Researcher: Which surface of the target does this binder cover?

Modeller: A largely nonpolar patch of loops and helix, rich in proline and tryptophan and edged with basic residues, on a START domain-containing protein from Lewinellaceae. All structures and effects here come from a prediction model, and real binding may differ.

Researcher: The target sequence is MQVLRISYYDYRYLLLSLSVLVLSSLSANGQATNWELQIDKEGIKIFSRWKEKTGDHKVREIKATFTVAAQPEKLIAILKDADKASDWMVGAKTSAMLAVHSPKSWYAYTEFDLPWPLQNQDLVALYKIEPVGSQSTRVNINAHPDYRPEYDKIERMQHFEASWTFELLGEGKTRVSYSAFTYRKPSAPRWISDPVVQNSLWKTMSGFREVAED

The starting design, a helical minibinder of 67 residues, is MTFQEILDAAELTPRRYEGMIELRRRVLENPDPEAELDPDETVALLLSLAKEDPDAFDAVIDRFRSM

Predicted starting complex, target first:
């Protein structure tokens, strides 16, 4: 009995140690880990990976991929219609266009309604459209937390980076890719926050596709 | 407010109730040191998820069981 318990715990520690060493080596080389599939439902795939390590925590990145029966121009128009983002973006309590800088850049605001006891968060972000080859368009999103005053009892996101990529496939179809990350530590333990964020992203992309195909 | 009163207010199905009880037990016995929430806040979040976003709650339960 006692010998088996010792062997069991030794085996578990050895496996954990090897796993940590391998991951630490890959992160120390500045390379992100491979994408791991987390959700594959209704033609929408959600992936996650470790993007990098900061001084005090690992940075989680999420990605969504799917196909939409709509042209890239319509998809970009949905993103530009910031006042309606709360119609499809899960958890968005309010959303608004703040300013149009140029035909290819604008500032938008979103307040996310989080479940108690979490504090609501808001995002002031700059959107920029850039072409990527002849068949693809990218929309980059970066937090600009100082562009507007903060509100009481709402946590202004200090960092957020995301990217939409729209690749024209032909026959009225577009491949959509979305990725996002933040350097902010999660507000809840990762075994709660990771599935919550991944499920919320799936629902948001499902809602986006629904609006695009309407 | 008692724990049972919180469960009743969340209107949990039997499956989710059992899942929540097991998850609460494991959280209280083995807290995640990376968490910014204390155990009481974690339980409150789980109950809020069960009521306000049942699909997210089920996702948490399913992933927790696979750990």
């Amino acid at each position: 009995m006692q010998v088996l318990r010792i062997s069991y715990y030794d085996y578990r520690y050895l496996l954990l140690s090897l796993s940590v060493l391998v991951l630490s080596s890959l992160s120390a080389n500045g390379q992100a880990t491979n994408w791991e599939l987390q959700i594959d439902k209704e033609g929408i795939k959600i992936f996650s990976r470790w993007k990098e390590k900061t001084g005090d925590h690992k940075v989680r990145e999420i990605k969504a991929t799917f196909t939409v029966a709509a042209q890239p121009e319509k998809l970009i128009a949905i993103l530009k219609d910031a006042d309606k983002a709360s119609d499809w973006m899960v958890g968005a309590k309010t959303s608004a266009m703040l300013a149009v800088h140029s035909p290819k850049s604008w500032y938008a605001y979103t307040e996310f309604d989080l479940p108690w006891p979490l504090q609501n968060q808001d995002l002031v972000a700059l959107y920029k459209i850039e072409p990527v080859g002849s068949q693809s368009t990218r929309v980059n999103i970066n937090a600009h937390p100082d562009y507007r005053p903060e509100y009481d009892k709402i946590e202004r996101m200090q960092h957020f980076e995301a990217s939409w990529t729209f690749e024209l496939l032909g026959e009225g179809k577009t491949r959509v890719s979305y990725s996002a990350f933040t350097y902010r530590k999660p507000s809840a333990p990762r075994w709660i926050s990771d599935p919550v964020v991944q499920n919320s992203l799936w629902k948001t992309m499902s809602g986006f596709r629904e609006v695009a195909e309407d | 407010m008692t724990f049972q009163e919180i469960l009743d207010a969340a209107e949990l199905t039997p499956r989710r109730y059992e899942g929540m009880i097991e998850l609460r037990r494991r959280v209280l016995e083995n807290p995640d040191p990376e968490a910014e929430l204390d155990p009481d806040e974690t339980v409150a979040l789980l109950l809020s998820l069960a009521k306000e976003d049942p699909d997210a709650f089920d996702a948490v339960i399913d992933r927790f069981r696979s750990m």

What does L45→I, in the binder's third helix, do?

Modeller: The mutant is predicted to bind more weakly than the starting design, our baseline. L45 rests against the target's loop residues P115 and L118, whereas with isoleucine the binder has no reliable placement. Branching next to the backbone may spoil the fit.

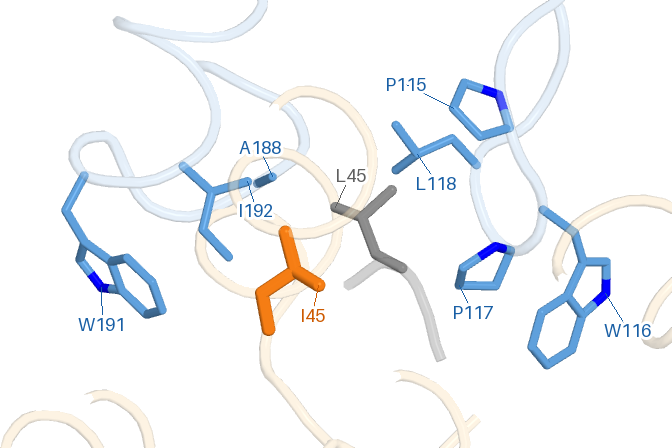
L45→I near target P115 and L118, with the old side chain gray, the new one orange and target residues blue. Throughout, dashed lines are the polar contacts of just the one model drawn; some don't hold up in repeat predictions, and the text doesn't count them.

Researcher: And S48→T, in the same helix?

Modeller: Predicted affinity decreases. S48 hydrogen-bonds to the backbone of target W116. Threonine keeps the hydroxyl, yet the complex becomes uncertain, perhaps because the added methyl hinders that close approach.

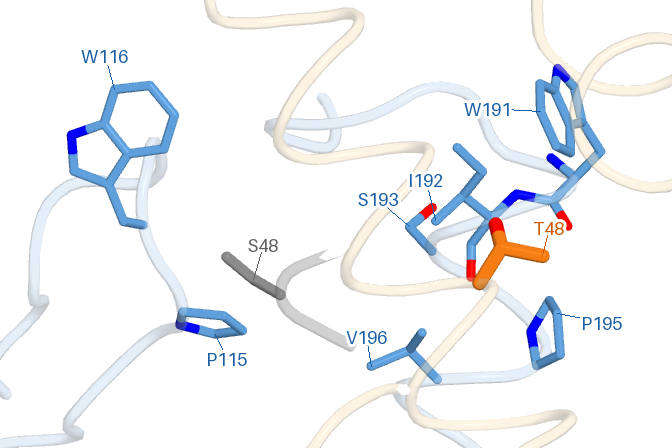
S48→T with target P115 and W116.

Researcher: What about A59→V, in the fourth helix?

Modeller: It is inferior by the score. A59 only grazes target P195, and the valine mutant has no convincing docked position. Beta-branched valine suits a helix less well than alanine, which may be the cost.

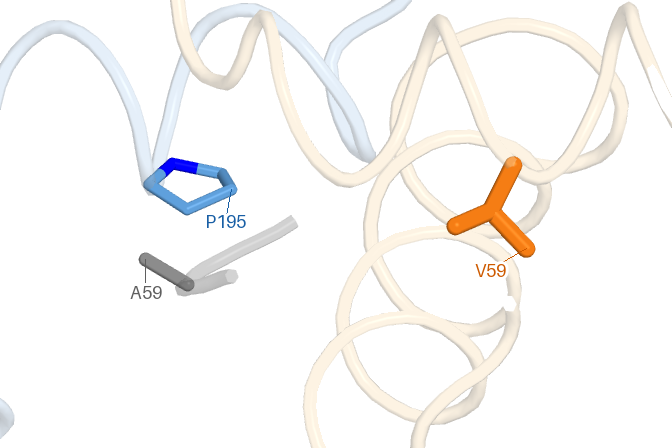
A59→V beside target P195.

Researcher: How does L23→A, in the second helix, fare?

Modeller: It is less likely to bind, by the model. L23 lies against target W191, and with alanine the binding arrangement is unresolved. A methyl group is probably too short to cover that indole ring.

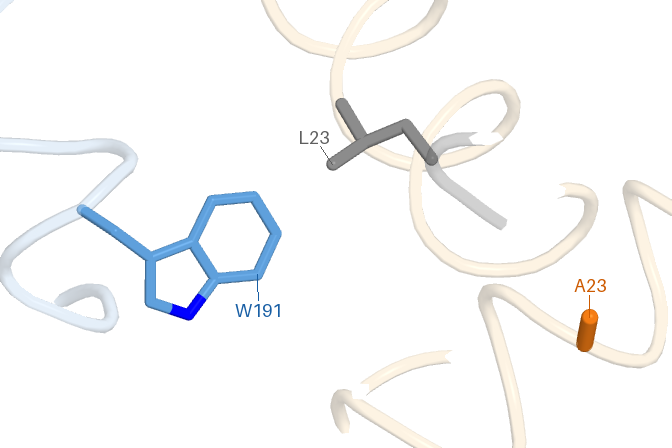
L23→A beside target W191.

Researcher: And L23→Y?

Modeller: This is also expected to reduce affinity. No dependable complex emerges to show tyrosine taking over leucine's contact with target W191. Since smaller and larger side chains both lose, leucine's shape seems to matter.

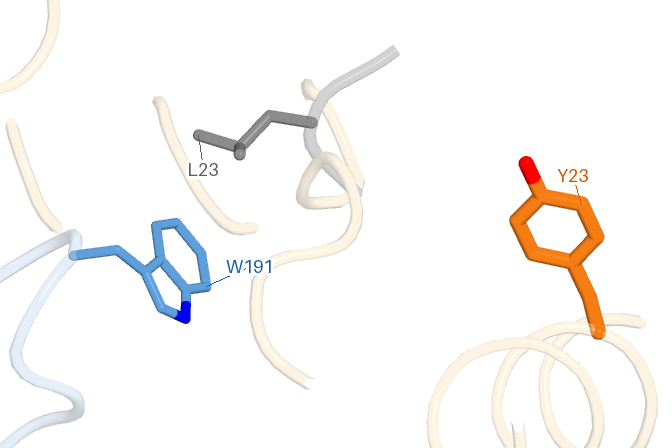
L23→Y beside target W191.

Researcher: What happens with L37→Q, in the loop before the third helix?

Modeller: The mutant is predicted to bind much more tightly and becomes the baseline. L37 touches target L118, A188 and P189. Q37 keeps L118, lies against target S187 and forms a backbone-to-backbone hydrogen bond with it. Elsewhere, binder R26 gains contact with target W191, and binder A44 with target P117. The new bond does not use glutamine's side-chain amide, so the replacement plausibly helps by letting the loop settle alongside the target's main chain.

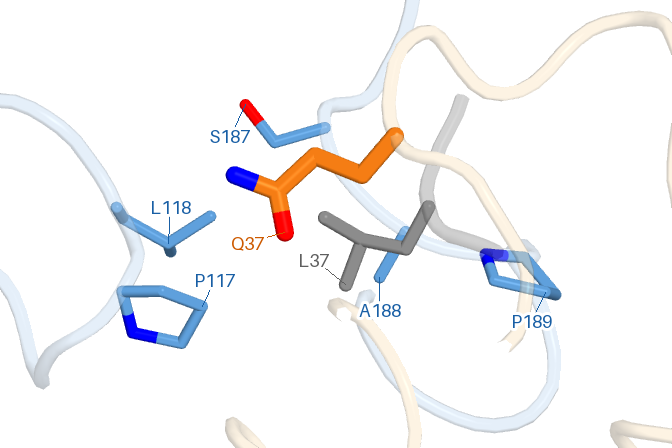
L37→Q among target L118, S187, A188 and P189.

Researcher: With Q37 in place, what does V60→M in the fourth helix do?

Modeller: Predicted affinity decreases sharply. V60 meets target W191, I192 and P195, and methionine keeps only I192 and P195. Binder M67 also leaves W191, and binder D55 loses its salt bridge to target K203. The longer side chain may nudge the helix, though no single loss is clearly responsible.

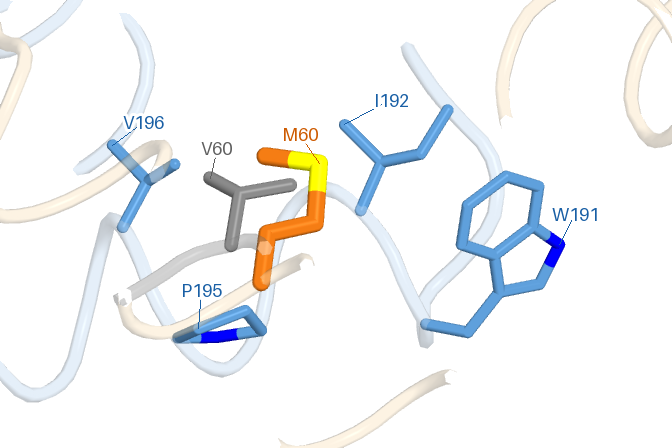
V60→M with target W191, I192 and P195.

Researcher: What about S48→P?

Modeller: It is far inferior by the score. Proline has no hydroxyl to bond with the backbone of target W116, and the binder cannot be placed with confidence. Lacking a backbone NH, proline may also distort the third helix.

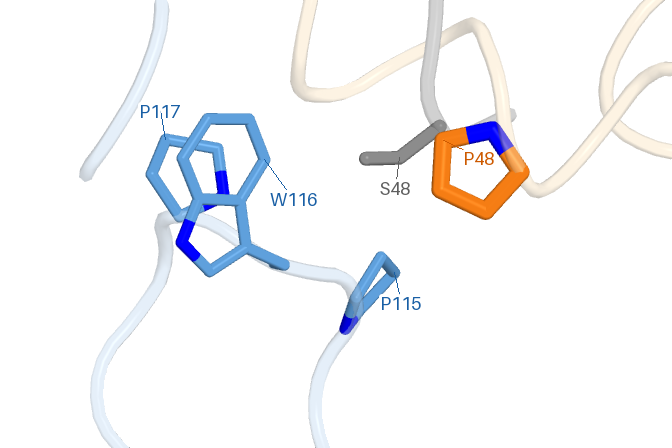
S48→P near target P115, W116 and P117.

Researcher: And V60→L?

Modeller: Predicted affinity is about unchanged, so valine stays. Like methionine, leucine keeps target I192 and P195, while both it and binder M67 lose target W191. Those losses alone therefore seem insufficient to explain the methionine result.

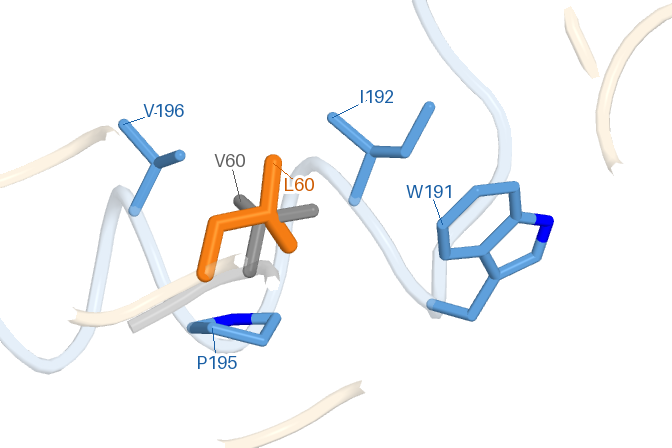
V60→L with target W191, I192 and P195.

Researcher: How about V60→W?

Modeller: That mutant is much less likely to bind, by the model. Valine's fit against target W191, I192 and P195 gives way to an ill-defined complex. A rigid indole is probably too bulky for this space.

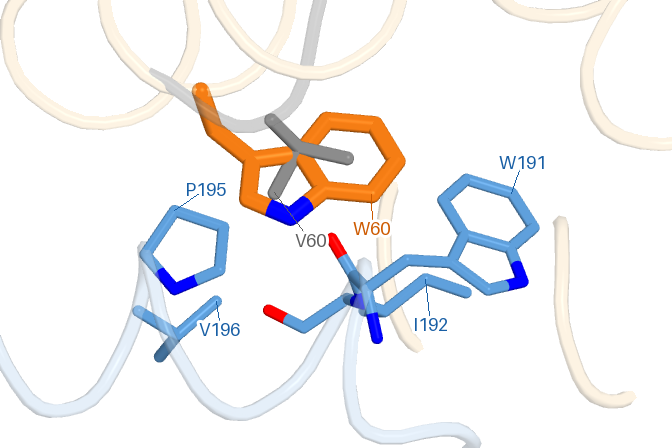
V60→W with target W191, I192 and P195.

Researcher: What does E41→L, in the third helix, do?

Modeller: It is level with the baseline by the score and is not kept. Glutamate just brushes target P117, while leucine makes fuller contact. Nonpolar surface at this apparently peripheral spot seems to add little.

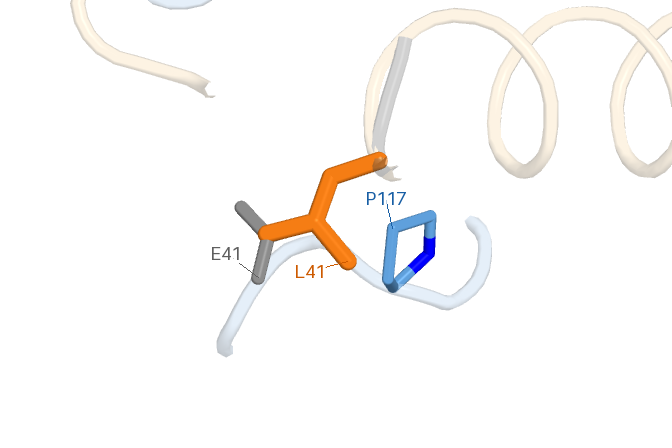
E41→L beside target P117.

Researcher: And L49→D, further along that helix?

Modeller: It is expected to reduce affinity greatly. L49 sits against target P115, and the aspartate mutant finds no trustworthy position. Burying a charge against a proline ring would cost hydration, and aspartate is also a poor helix former.

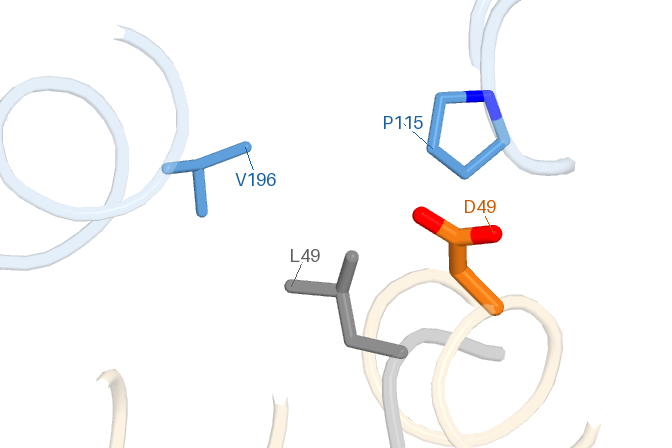
L49→D near target P115 and V196.

Researcher: What about L46→V, also in the third helix?

Modeller: The mutant is predicted to bind far more weakly. Both side chains touch target I192, but binder V60 loses target W191. The shorter valine may alter how the helices sit together, although the contacts do not account for so large a drop.

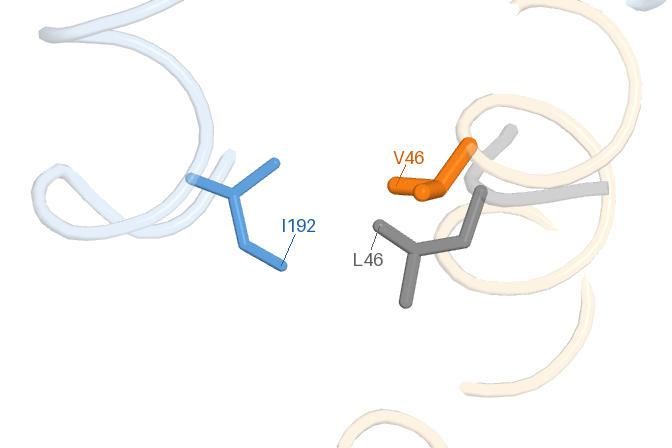
L46→V beside target I192.

Researcher: How does D55→Y, in the fourth helix, fare?

Modeller: It is about as likely to bind, by the model, and aspartate stays. The salt bridge to target K203 disappears, and tyrosine finds no lasting partner. That bridge looks dispensable, so it too is a doubtful explanation for V60→M.

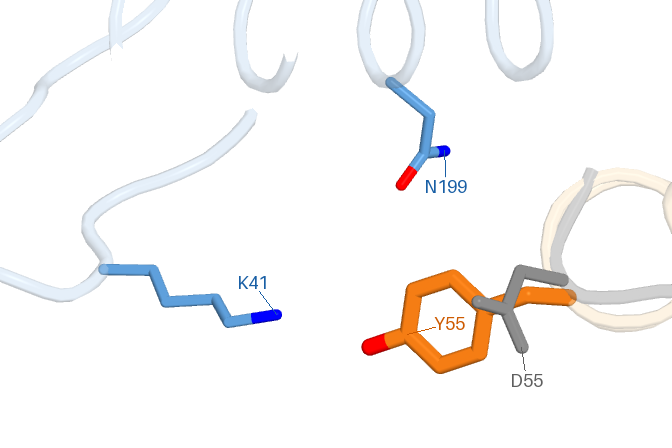
D55→Y with target K41 and N199.

Researcher: And D32→N, in the loop after the second helix?

Modeller: Predicted affinity holds steady, and the baseline stands. Both residues lean on target P189, which suggests that this contact does not need the charge.

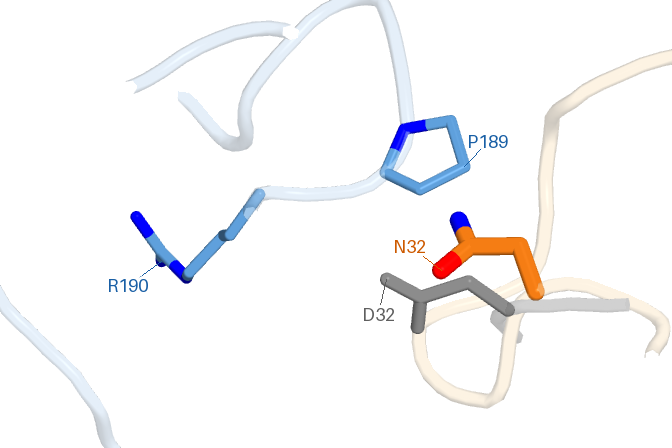
D32→N near target P189 and R190.

Researcher: What happens with L46→Y?

Modeller: It is markedly inferior by the score. Leucine fits against target I192, whereas tyrosine leaves the docking uncertain, perhaps through crowding. Together with the valine result, this points to a narrow tolerance for size and shape.

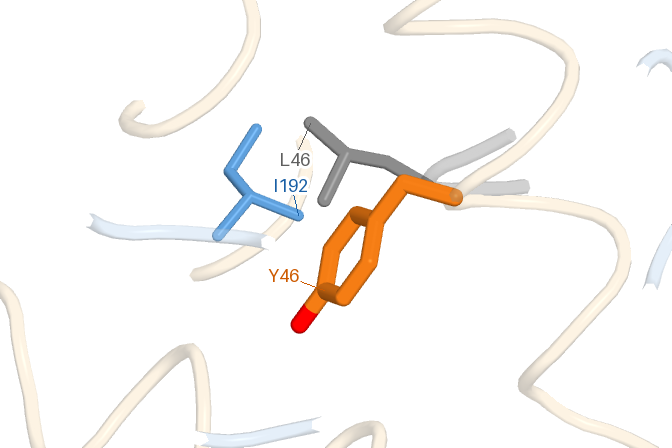
L46→Y beside target I192.

Researcher: What about E52→K, in the loop between the third and fourth helices?

Modeller: Predicted affinity increases, making this mutant the baseline. E52 has no consistent target partner, while K52 lies against target Y11 and the binder shifts position. Lysine's long hydrocarbon stem and positive tip can both suit an aromatic ring, but the gain could also come from the shift or the altered charge.

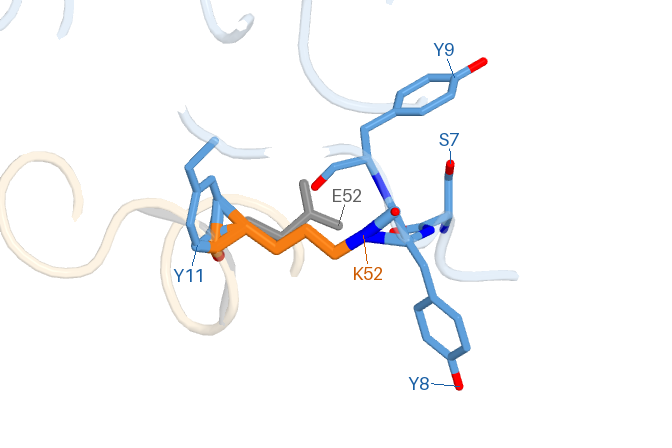
E52→K near target Y8, Y9 and Y11.

Researcher: With Q37 and K52 in place, what does A59→L do?

Modeller: It is expected to leave affinity much the same, so alanine stays. Leucine turns a glancing touch on target P195 into a full contact. Binder Q37 trades target L118 for A188, binder T42 reaches target P189, and binder R63 hydrogen-bonds to the backbone of target Q38, all without net benefit. Tolerance of leucine hints that valine's problem is its beta branching, though the baselines differ.

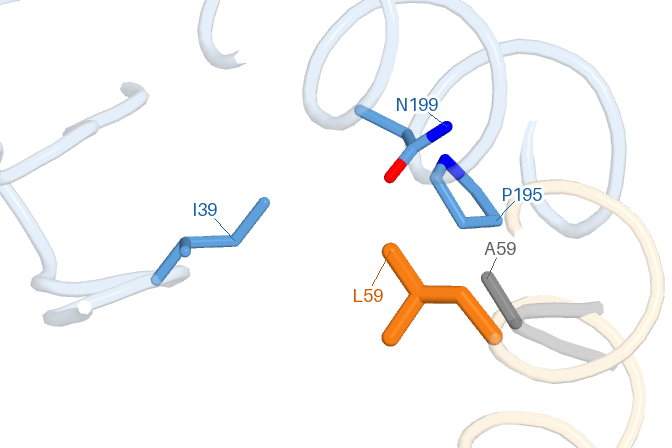
A59→L with target I39, P195 and N199.

Researcher: Which design is best overall?

Modeller: The one carrying L37→Q and E52→K, which is predicted to bind far more tightly than the start and has a confidently modelled interface. Its sequence is MTFQEILDAAELTPRRYEGMIELRRRVLENPDPEAEQDPDETVALLLSLAKKDPDAFDAVIDRFRSM

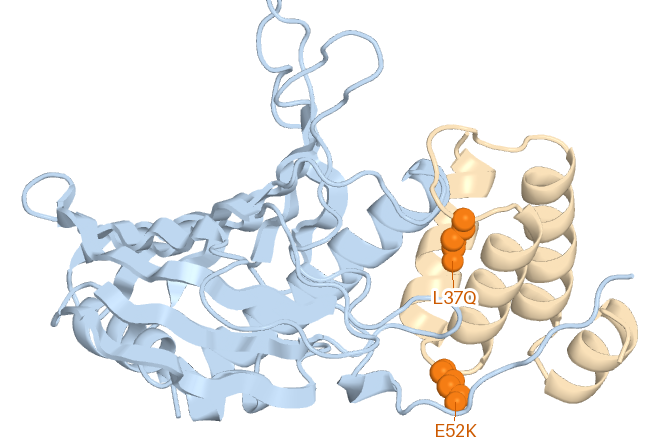
The final complex, with the target pale blue, the binder pale orange and the side chains from L37→Q and E52→K as orange spheres.

Researcher: So what does this target want from a binder?

Modeller: The predictions favor closely fitted nonpolar side chains around target W191 and I192: leucine at binder positions 23 and 46, and valine or leucine at 60. Binder R26, V27, F64 and M67 also surround W191, though no replacement tests them. Along the target loop from P115 to L118, they favor leucine at 45 and 49, and a small serine at 48 to bond with the backbone. In the binder's loops they favor glutamine at 37, beside target S187, and lysine at 52, beside target Y11.

They are largely indifferent to losing the charge at binder position 32 or 55, or to adding leucine at 41 or 59. They disfavor beta-branched replacements at 45, 46, 48 and 59, aromatic rings at 23, 46 and 60, alanine at 23, methionine at 60, proline at 48 and aspartate at 49.